The target was a peptidase M23 domain-containing protein.

Target sequence: MGIFDWFTSGRLTCDWNCHRARGSRGGEDRSHRPGSPILAPYDAVVTYGMYSDGASYVQFKYSNGYAHRAIHNQQEGRVPNGSHVSAGTLCALSDGRIGTFGAGTSSGSHIHFQGHAPDGTRIPWQDVPPPVSLSGGSSRPITQPETTTEEETFMRLVNITGDEGVWFLAPGIAPVKVQDTYHLTLLTRLIENTKTDDDRETFNARERDIIGAYLRGIAP

Starting binder: MKWKEVKFEELKHAIRSWLSEDGTLAAELAYIEYEDQFVLQIKKVVNGKIEPKPIKEIKVPLEKFIKKGSSNEELAKRIVEYFKEELEKI

Predicted structure:
């Protein structure tokens, strides 16, 4: 059984080039019945999220800093958020039916699958290289979480020319206008902390709640 | 058709939403981040409830609205005005 058979068994409806042609950063859509399994392709850290339109996703983050995301999945069939899992672990059940959890603006049941380079750039799911592991060996799940390079934590604070405001941008997250200077300072600390292994920062519970809202694309 | 901007509890993820003046249609504007697309969905209102299946859908890539040197407020205005114009065609 191929490690991607759970995805490639579905009928192709829009490939990378199809997505790019319509102005998307890219991905691949395949038809799947609701409740189809979504398995970890490789040993991974698994996280779950929601896009601003209500589309759900599961992310598989790898030791080499690459990632996959599968979009339009049920709330059921999940492992605990942040789990280390082995390749082949069931981590989500597909959906995408209009009006159901995680569908967002989906027109019907399917899986959207995409790859992410360590700097957060969208790439074809096929181009995510397997993380280094001993094939056929008894390896442990990939170390949580920050084995990635700074390029993978591609969070930014930007001004748009002629704009008085600052915006928080992150891969796969709707842009969020930074609320005030306290939030700006906090997000600046977060971004700088991701650029060095030698300078760990401690965030208190309030700071983590604020950071969490921005990482979900929700204005605080 | 004439529309008024309203807020619906049922449309939790809408950036903006409208009700037709005759009360028979709801419109929802949302952003699909993984596709970089705005989507306007038109849905029937039946017995005071919004039907989940859209009867019409208009998708427009974000890049259509980007203009160098414009503020976020100007960008938001262009997006809303574009979709309000599309609503008038319904």
């Amino acid at each position: 059984m191929g490690i991607f058979d759970w995805f490639t068994s579905g009928r192709l409806t829009c490939d990378w080039n199809c997505h790019r042609a319509r102005g998307s950063r890219g991905g691949e859509d395949r038809s799947h019945r609701p409740g189809s399994p979504i398995l970890a392709p490789y040993d991974a850290v698994v996280t779950y999220g929601m896009y601003s339109d209500g589309a759900s996703y599961v992310q598989f983050k790898y030791s080499n800093g690459y990632a996959h995301r599968a979009i339009h999945n049920q709330q059921e069939g999940r492992v605990p958020n942040g789990s280390h899992v082995s390749a082949g672990t069931l981590c989500a059940l597909s959906d995408g039916r209009i009006g159901t959890f995680g569908a967002g603006t989906s027109s019907g049941s399917h899986i959207h699958f995409q790859g992410h380079a360590p700097d957060g750039t969208r790439i074809p799911w096929q181009d995510v290289p397997p993380p280094v592991s001993l094939s056929g060996g008894s390896s442990r799940p990939i170390t949580q979480p920050e084995t990635t390079t700074e390029e993978e934590t591609f969070m930014r604070l930007v001004n748009i020319t002629g704009d008085e405001g600052v915006w928080f941008l992150a891969p796969g997250i709707a842009p969020v206008k930074v609320q005030d200077t306290y939030h700006l300072t906090l997000l600046t600390r977060l971004i700088e902390n991701t650029k060095t292994d030698d300078d760990r920062e401690t965030f208190n519970a309030r700071e983590r709640d604020i950071i969490g809202a921005y990482l979900r694309g929700i204005a605080p | 058709m004439k529309w008024k901007e309203v807020k619906f509890e049922e449309l939790k993820h809408a950036i903006r939403s409208w009700l037709s003046e005759d009360g028979t249609l709801a419109a929802e504007l949302a952003y699909i981040e993984y596709e970089d697309q705005f989507v306007l969905q038109i849905k029937k209102v039946v017995n005071g409830k919004i039907e989940p299946k859209p009867i019409k859908e208009i998708k427009v890539p974000l890049e259509k609205f980007i203009k160098k040197g414009s503020s976020n407020e100007e960008l938001a205005k262009r997006i809303v005005e574009y979709f309000k114009e599309e609503l008038e065609k319904i």

All structures and effects on binding described here came from computation, and none was measured in an experiment.

## Variant 1: position 52

The first swap was Pro52→Phe, in a binder loop where the proline only grazed the target's Ile98 and Gly99. The variant scored far below the starting design, which remained the reference.

No reliable binding arrangement was predicted. The proline's faint contacts did not explain so large a loss. Its ring may have held the loop in shape, or phenylalanine may have been too bulky for the space.

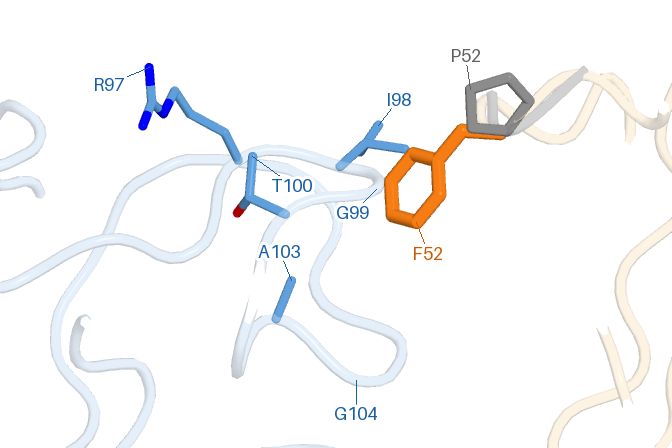
Pro52→Phe on the earlier pose near target Ile98 and Gly99, with the old side chain in gray, the new one in orange and target residues in blue. Throughout, dashed lines are the polar contacts of just the one model drawn; only those that persist from model to model count as bonds in the text.

## Variant 2: position 33

Glu33→Ile changed a binder loop residue that lay against the target's Tyr51 and hydrogen-bonded to the backbone of target Ser52. Its own backbone bonded to target Arg25. The swap was computed to be strongly unfavorable and was dropped.

The binder could no longer be placed with confidence. Isoleucine offers a greasy surface for a tyrosine ring, but its side chain cannot hydrogen-bond, so losing the link to Ser52 was a plausible cause.

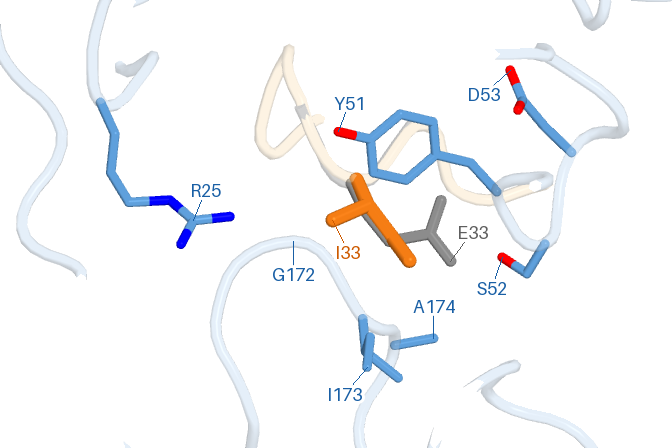
Glu33→Ile laid onto the earlier pose, with target Arg25, Tyr51 and Ser52.

## Variant 3: position 33 again

Glu33→Ala shortened the same side chain, which had reached the target's Tyr51 and Ser52, to a methyl group. This variant also ranked far lower than the reference.

Again no dependable pose emerged. Because a small residue fared as poorly as a branched one, the likelier problem was the missing glutamate rather than crowding by its replacement.

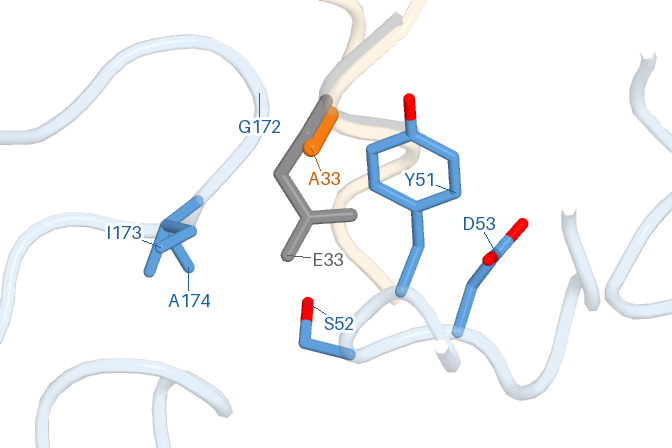
Glu33→Ala laid onto the earlier pose, beside target Tyr51, Ser52 and Asp53.

## Variant 4: position 35

Glu35→Asp removed one methylene from an acid in the same binder loop. The glutamate had formed a salt bridge with the target's Arg22 and hydrogen bonds with its His19, Ser24 and His112, but it also sat near the target's negatively charged Asp29. The variant came out ahead in the prediction and became the reference.

The binder shifted, and Asp35 kept the Arg22 salt bridge and the Ser24 bond. It gave up both histidines and no longer approached Asp29. The shorter acid probably gained more by escaping that repulsion than it lost in hydrogen bonds.

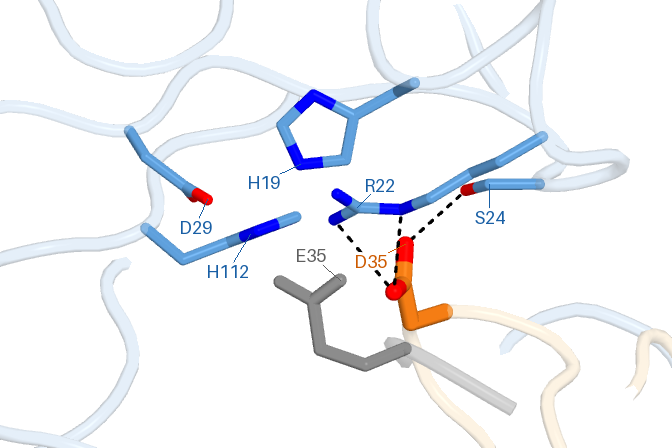
Glu35→Asp among target His19, Arg22, Ser24, Asp29 and His112.

## Variant 5: positions 13, 15, 45 and 66

This variant combined His13→Lys + Ile15→Pro + Val45→Ile + Ile66→Glu. Only His13, in a binder loop, had steady target contacts, resting against Asp53 and Gly54. The combination scored below the reference and was set aside.

In the shifted pose, Lys13 merely brushed the target's Ser52 and Asp53, and the other three positions still made no lasting contact. A flexible lysine may have covered this patch less well than a flat ring, despite the nearby acid. Proline at position 15 could also have disturbed its strand, and the effects could not be separated.

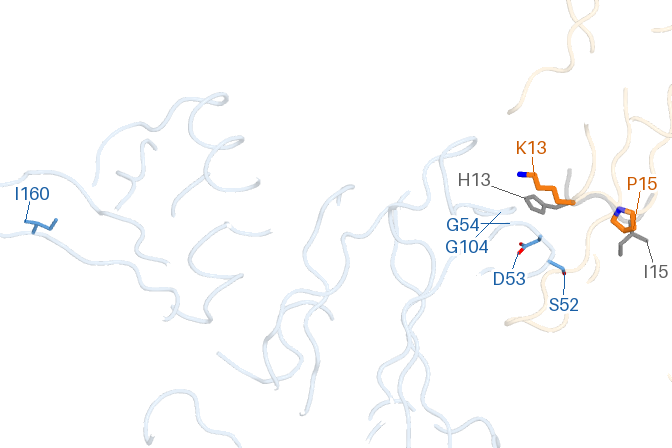
His13→Lys and Ile15→Pro, with target Ser52, Asp53 and Gly54.

## Variant 6: positions 13, 32, 57 and 72

Next came His13→Phe + Ile32→Gln + Glu57→Arg + Asn72→Pro. His13 lay on the target's Asp53 and Gly54. On the binder's strands, Ile32 leaned against target Thr105 and Glu57 just reached it, while Asn72, in the helix, had no steady partner. The variant ranked higher, and all four swaps were carried into the new reference.

Phe13 kept the histidine's contacts and added the target's Met50, a good partner for a nonpolar ring. Gln32 hydrogen-bonded to Thr105, and Arg57 bonded to that residue's backbone while lying along target Ser107. Pro72 met target Ile210. The pose also moved, bringing binder Pro54 against target Ile98 and binder Lys59 near the like charge of target Arg22. Wider nonpolar contact and new hydrogen bonds plausibly helped, but no single swap could be credited.

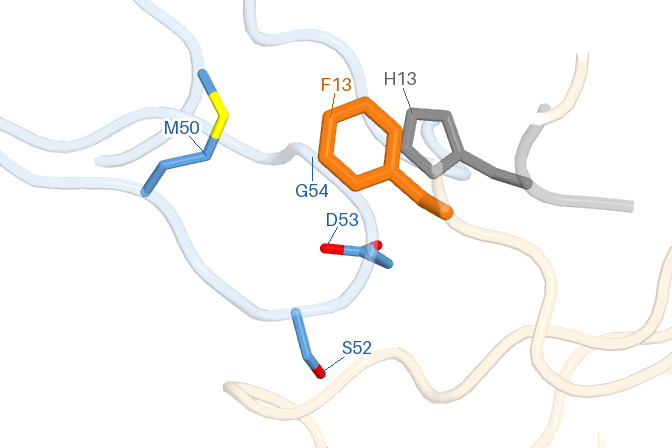
His13→Phe with target Met50, Ser52, Asp53 and Gly54.

## Variant 7: positions 33, 62, 72 and 76

The swaps were Glu33→Thr + Leu62→Lys + Pro72→Glu + Ala76→Val. In the current reference, Glu33 retained its earlier contacts and also bonded to the side chain of target Ser52. Pro72 touched target Ile210, while Leu62 and Ala76 had no steady target contact. The set came out far behind in the prediction and was discarded.

The modelled complex was too uncertain to interpret. Threonine can hydrogen-bond but is uncharged and much shorter than glutamate. Given the earlier single swaps, position 33 was the leading suspect, though the other three may have contributed.

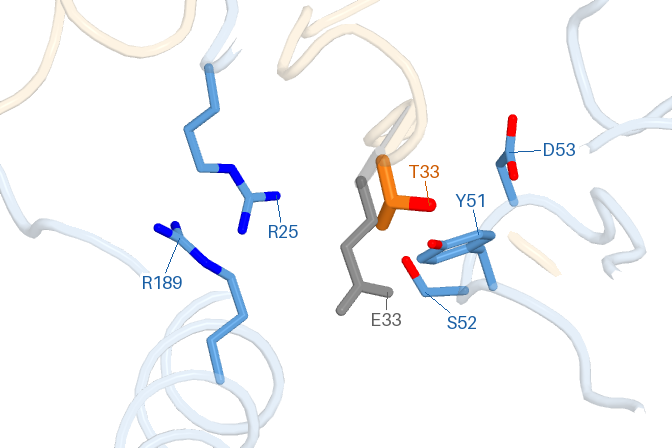
Glu33→Thr laid onto the earlier pose, near target Arg25, Tyr51 and Ser52.

## Variant 8: position 33 in the current reference

Glu33→Ile was tried alone again, now replacing a glutamate that bonded to both the backbone and the side chain of target Ser52. It scored far below the reference, so glutamate stayed.

This time a shifted pose was available to inspect. Ile33 kept the backbone bond to target Arg25 and the contact with target Tyr51, but both Ser52 bonds were gone. This supported the inference that nonpolar contact was not enough here and that the carboxylate's hydrogen bonds mattered.

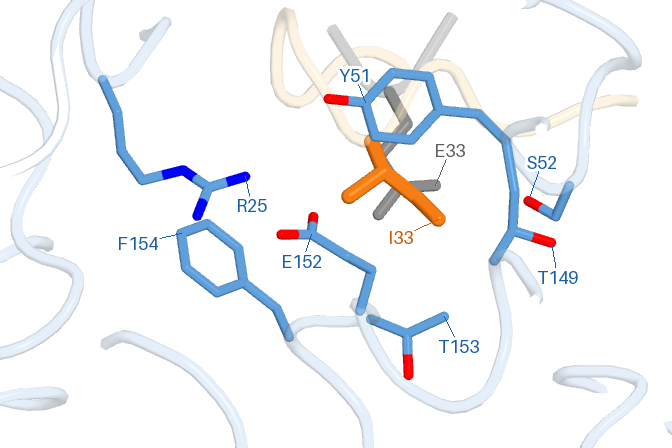
Glu33→Ile with target Arg25, Tyr51 and Ser52.

## Variant 9: positions 13, 15, 30 and 37

This variant carried Phe13→His + Ile15→Gly + Ala30→His + Gln37→Trp. Phe13 covered the target's Met50, Asp53 and Gly54. Among the binder's strand residues, Ile15 had no steady partner, Ala30 skimmed target Asp53 and Thr105, and Gln37 hydrogen-bonded to the backbone of target Arg22. The combination was computed to be highly unfavorable and was not kept.

His13 lost Met50, His30 pressed against Asp53 and Thr105, and Trp37 lay against Arg22 without the hydrogen bond. As the pose moved, binder Tyr34 traded its bond to target His72 for one to Asp53, and binder Gln41 reached Thr105. Binder Asp35 lost its Arg22 salt bridge, and binder Pro54 left target Ile98. The larger side chains may have pushed the central loop off its partners, and glycine may have loosened its strand.

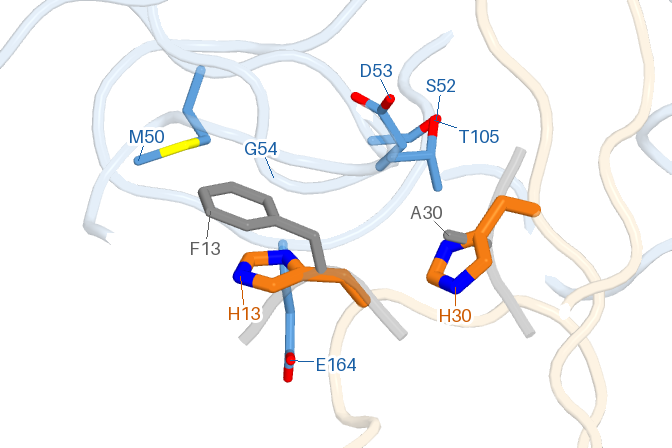
Phe13→His and Ala30→His, with target Met50, Asp53, Gly54 and Thr105.

## Variant 10: position 73

Glu73→Met replaced a residue in the binder's helix that had no steady target contact. The variant ranked about level with the reference, which was retained.

The pose shifted, but methionine found no lasting partner either. Exchanging a charge for a nonpolar chain apparently mattered little at a position that did not engage the target.

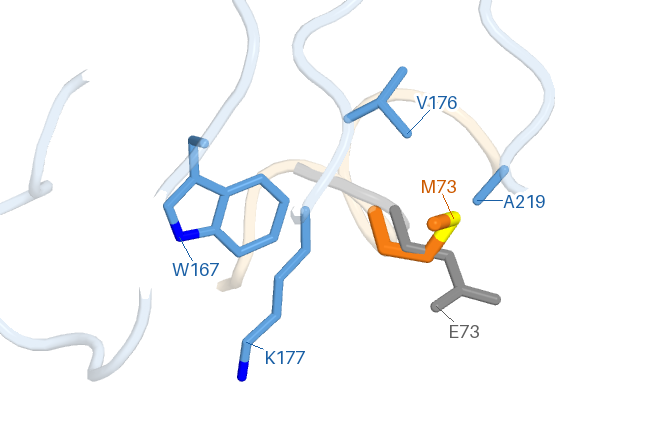
Glu73→Met with the old binder laid onto the new pose, showing target Trp167, Val176 and Lys177.

## Variant 11: position 72

Pro72→Ala altered the helix residue that rested on the target's Ile210. The prediction was essentially unchanged, and proline stayed.

In the shifted pose, Ala72 made only glancing contact with the target's Leu157, Val166 and Leu184. The Ile210 contact therefore looked dispensable, which suggested that the proline ring was not essential to the gain in variant 6.

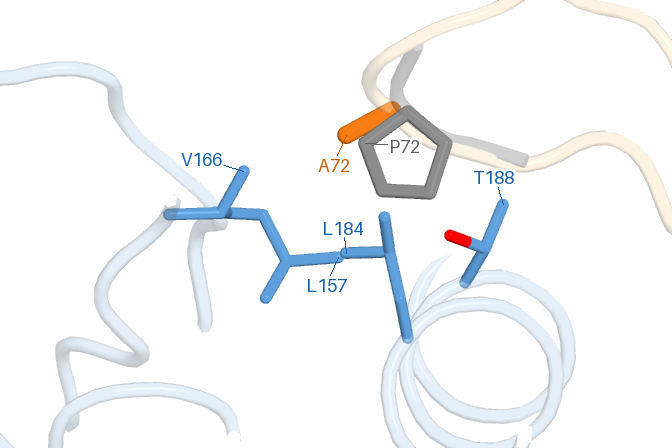
Pro72→Ala with the old binder laid onto the new pose, near target Leu157, Val166 and Leu184.

## Variant 12: position 62

Leu62→Met changed a binder loop residue with no lasting target contact. It scored about the same as the reference and was not adopted.

Met62 also stayed out of steady contact, although the pose moved. One medium-sized nonpolar side chain probably stood in adequately for the other.

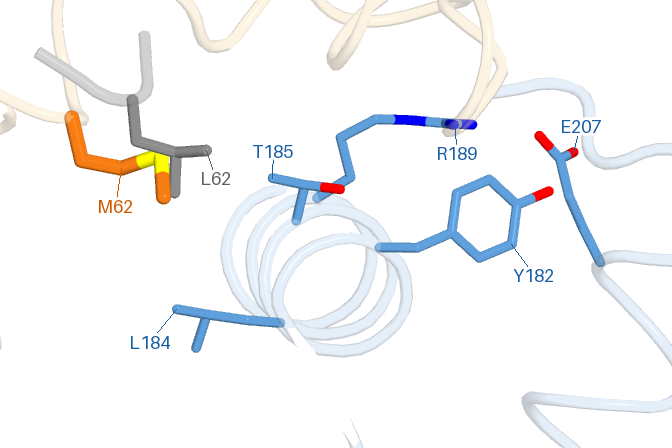
Leu62→Met, with target Tyr182, Leu184, Thr185 and Arg189.

## Variant 13: position 76

Ala76→Gln lengthened a helix side chain that had no regular partner on the target. The swap was computed to be roughly neutral, leaving the reference in place.

The binder shifted without Gln76 gaining a steady contact. Glutamine sits comfortably in helices, and its amide apparently had nothing on the target to hold.

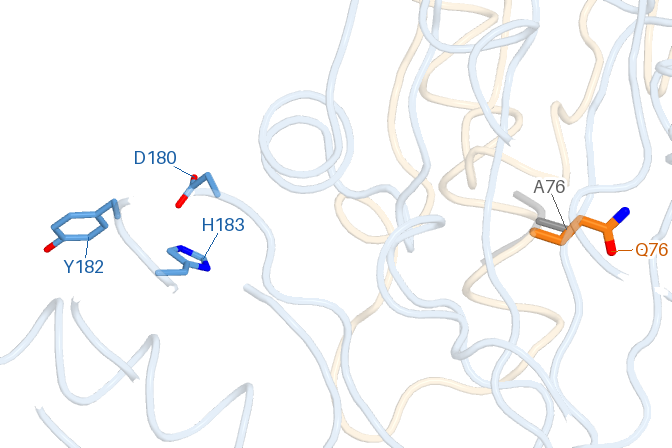
Ala76→Gln, with target Asp180, Tyr182 and His183.

## Variant 14: positions 34, 36, 59 and 67

The swaps were Tyr34→Ala + Asp36→Asn + Lys59→Glu + Lys67→Ala. Binder Tyr34 nestled among the target's Tyr51, Ala55, Ile71, His72 and His112, bonding to His72 and, through its own backbone, to Arg122. Binder Asp36 lay against target Ser24 and Arg25, with a salt bridge to Arg25 and a hydrogen bond to its backbone. Lys59 sat near target Arg22, and Lys67 had no steady contact. The variant ranked far lower and was dropped.

No trustworthy pose was found. Alanine would leave the tyrosine's pocket largely empty, and asparagine cannot form a salt bridge. Either loss could have outweighed any benefit from reversing the charge near Arg22, but none of these swaps was tested alone.

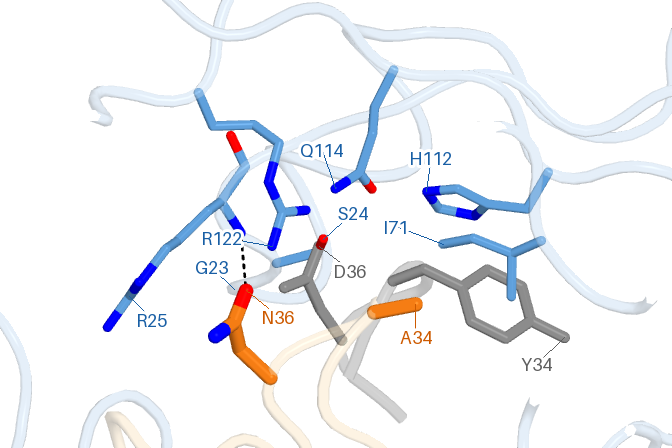
Tyr34→Ala and Asp36→Asn, with target Ser24, Arg25, Ile71, His112 and Arg122.

## Variant 15: positions 33, 66, 70 and 73

This variant joined Glu33→Leu + Ile66→Val + Ser70→Tyr + Glu73→Met. Of the four original residues, only Glu33 held the target steadily, through Arg25, Tyr51 and Ser52. The combination fell far behind in the prediction, and the reference stood.

The binder's placement was again unresolved. Glu73→Met had been neutral alone, whereas leucine, like isoleucine, could not supply the side-chain bonds to Ser52. That pointed to position 33, without clearing the swaps at 66 and 70.

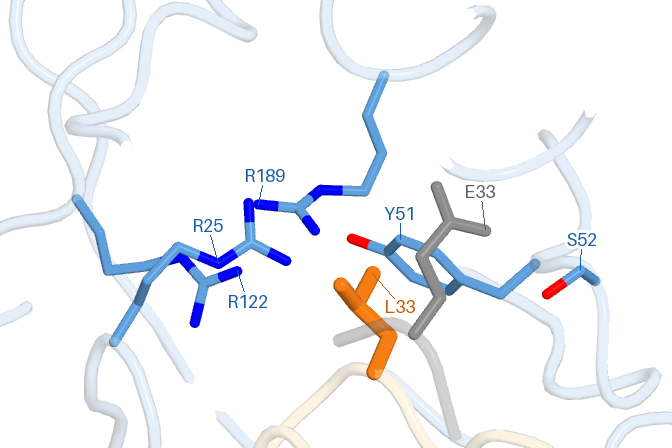
Glu33→Leu laid onto the earlier pose, beside target Arg25, Tyr51 and Ser52.

## Variant 16: positions 32, 33, 38 and 76

Here the swaps were Gln32→Tyr + Glu33→Gln + Phe38→Glu + Ala76→Tyr. Gln32 hydrogen-bonded to target Thr105, and Glu33 engaged target Arg25, Tyr51 and Ser52. Phe38 and Ala76 had no steady target contact. The variant scored far below the reference and was discarded.

It yielded no credible pose. Glutamine has glutamate's reach without its charge, so the result fitted a need for the carboxylate. It did not prove one, since Tyr32 could have disrupted the Thr105 bond and an acid replacing Phe38 could have destabilized the binder's sheet.

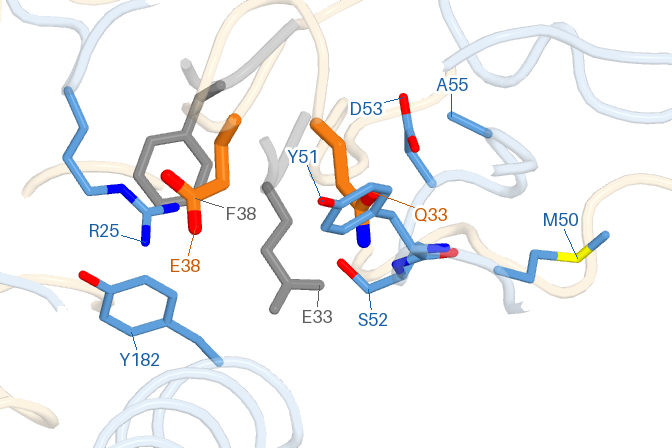
Glu33→Gln and Phe38→Glu laid onto the earlier pose, with target Arg25, Met50, Tyr51 and Ser52.

## The resulting design

The best design was variant 6, carrying His13→Phe + Ile32→Gln + Glu35→Asp + Glu57→Arg + Asn72→Pro. It ranked far higher than the starting binder, and its interface was predicted with confidence.

Final binder: MKWKEVKFEELKFAIRSWLSEDGTLAAELAYQEYDDQFVLQIKKVVNGKIEPKPIKRIKVPLEKFIKKGSSPEELAKRIVEYFKEELEKI

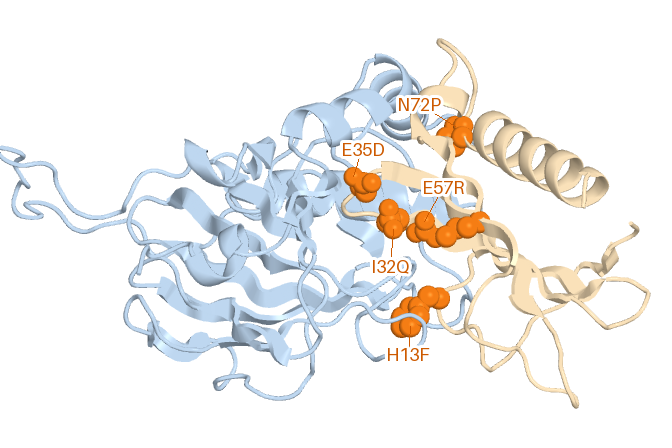
The whole final complex, with the target in pale blue, the binder in pale orange and the side chains that differ from the start as orange spheres.

## What the predictions favored

The modelled interface centered on binder residues 33 to 37. The predictions favored glutamate at 33, bonded to target Ser52, and every variant that replaced it scored far lower. At 35 they preferred aspartate to glutamate, probably because it reached target Arg22 while staying clear of target Asp29. Tyr34 filled the pocket around target Tyr51, Ile71 and His72, Asp36 paired with target Arg25, and Gln37 bonded to the backbone of target Arg22. These three looked worth keeping, although they were changed only in combinations.

Around this core, the favored set had a nonpolar ring at 13 for target Met50, and long hydrogen-bonding side chains at 32 and 57 for target Thr105. Their individual contributions remained unresolved. Single swaps at binder positions 62, 72, 73 and 76 made little predicted difference.

The predictions argued against removing the acid at 33 or putting phenylalanine in place of binder Pro52. Less directly, they discouraged shrinking Tyr34, neutralizing Asp36, or adding bulk at 30 and 37. Binder Lys59 remained near the like charge of target Arg22, and relieving that repulsion was never tested on its own.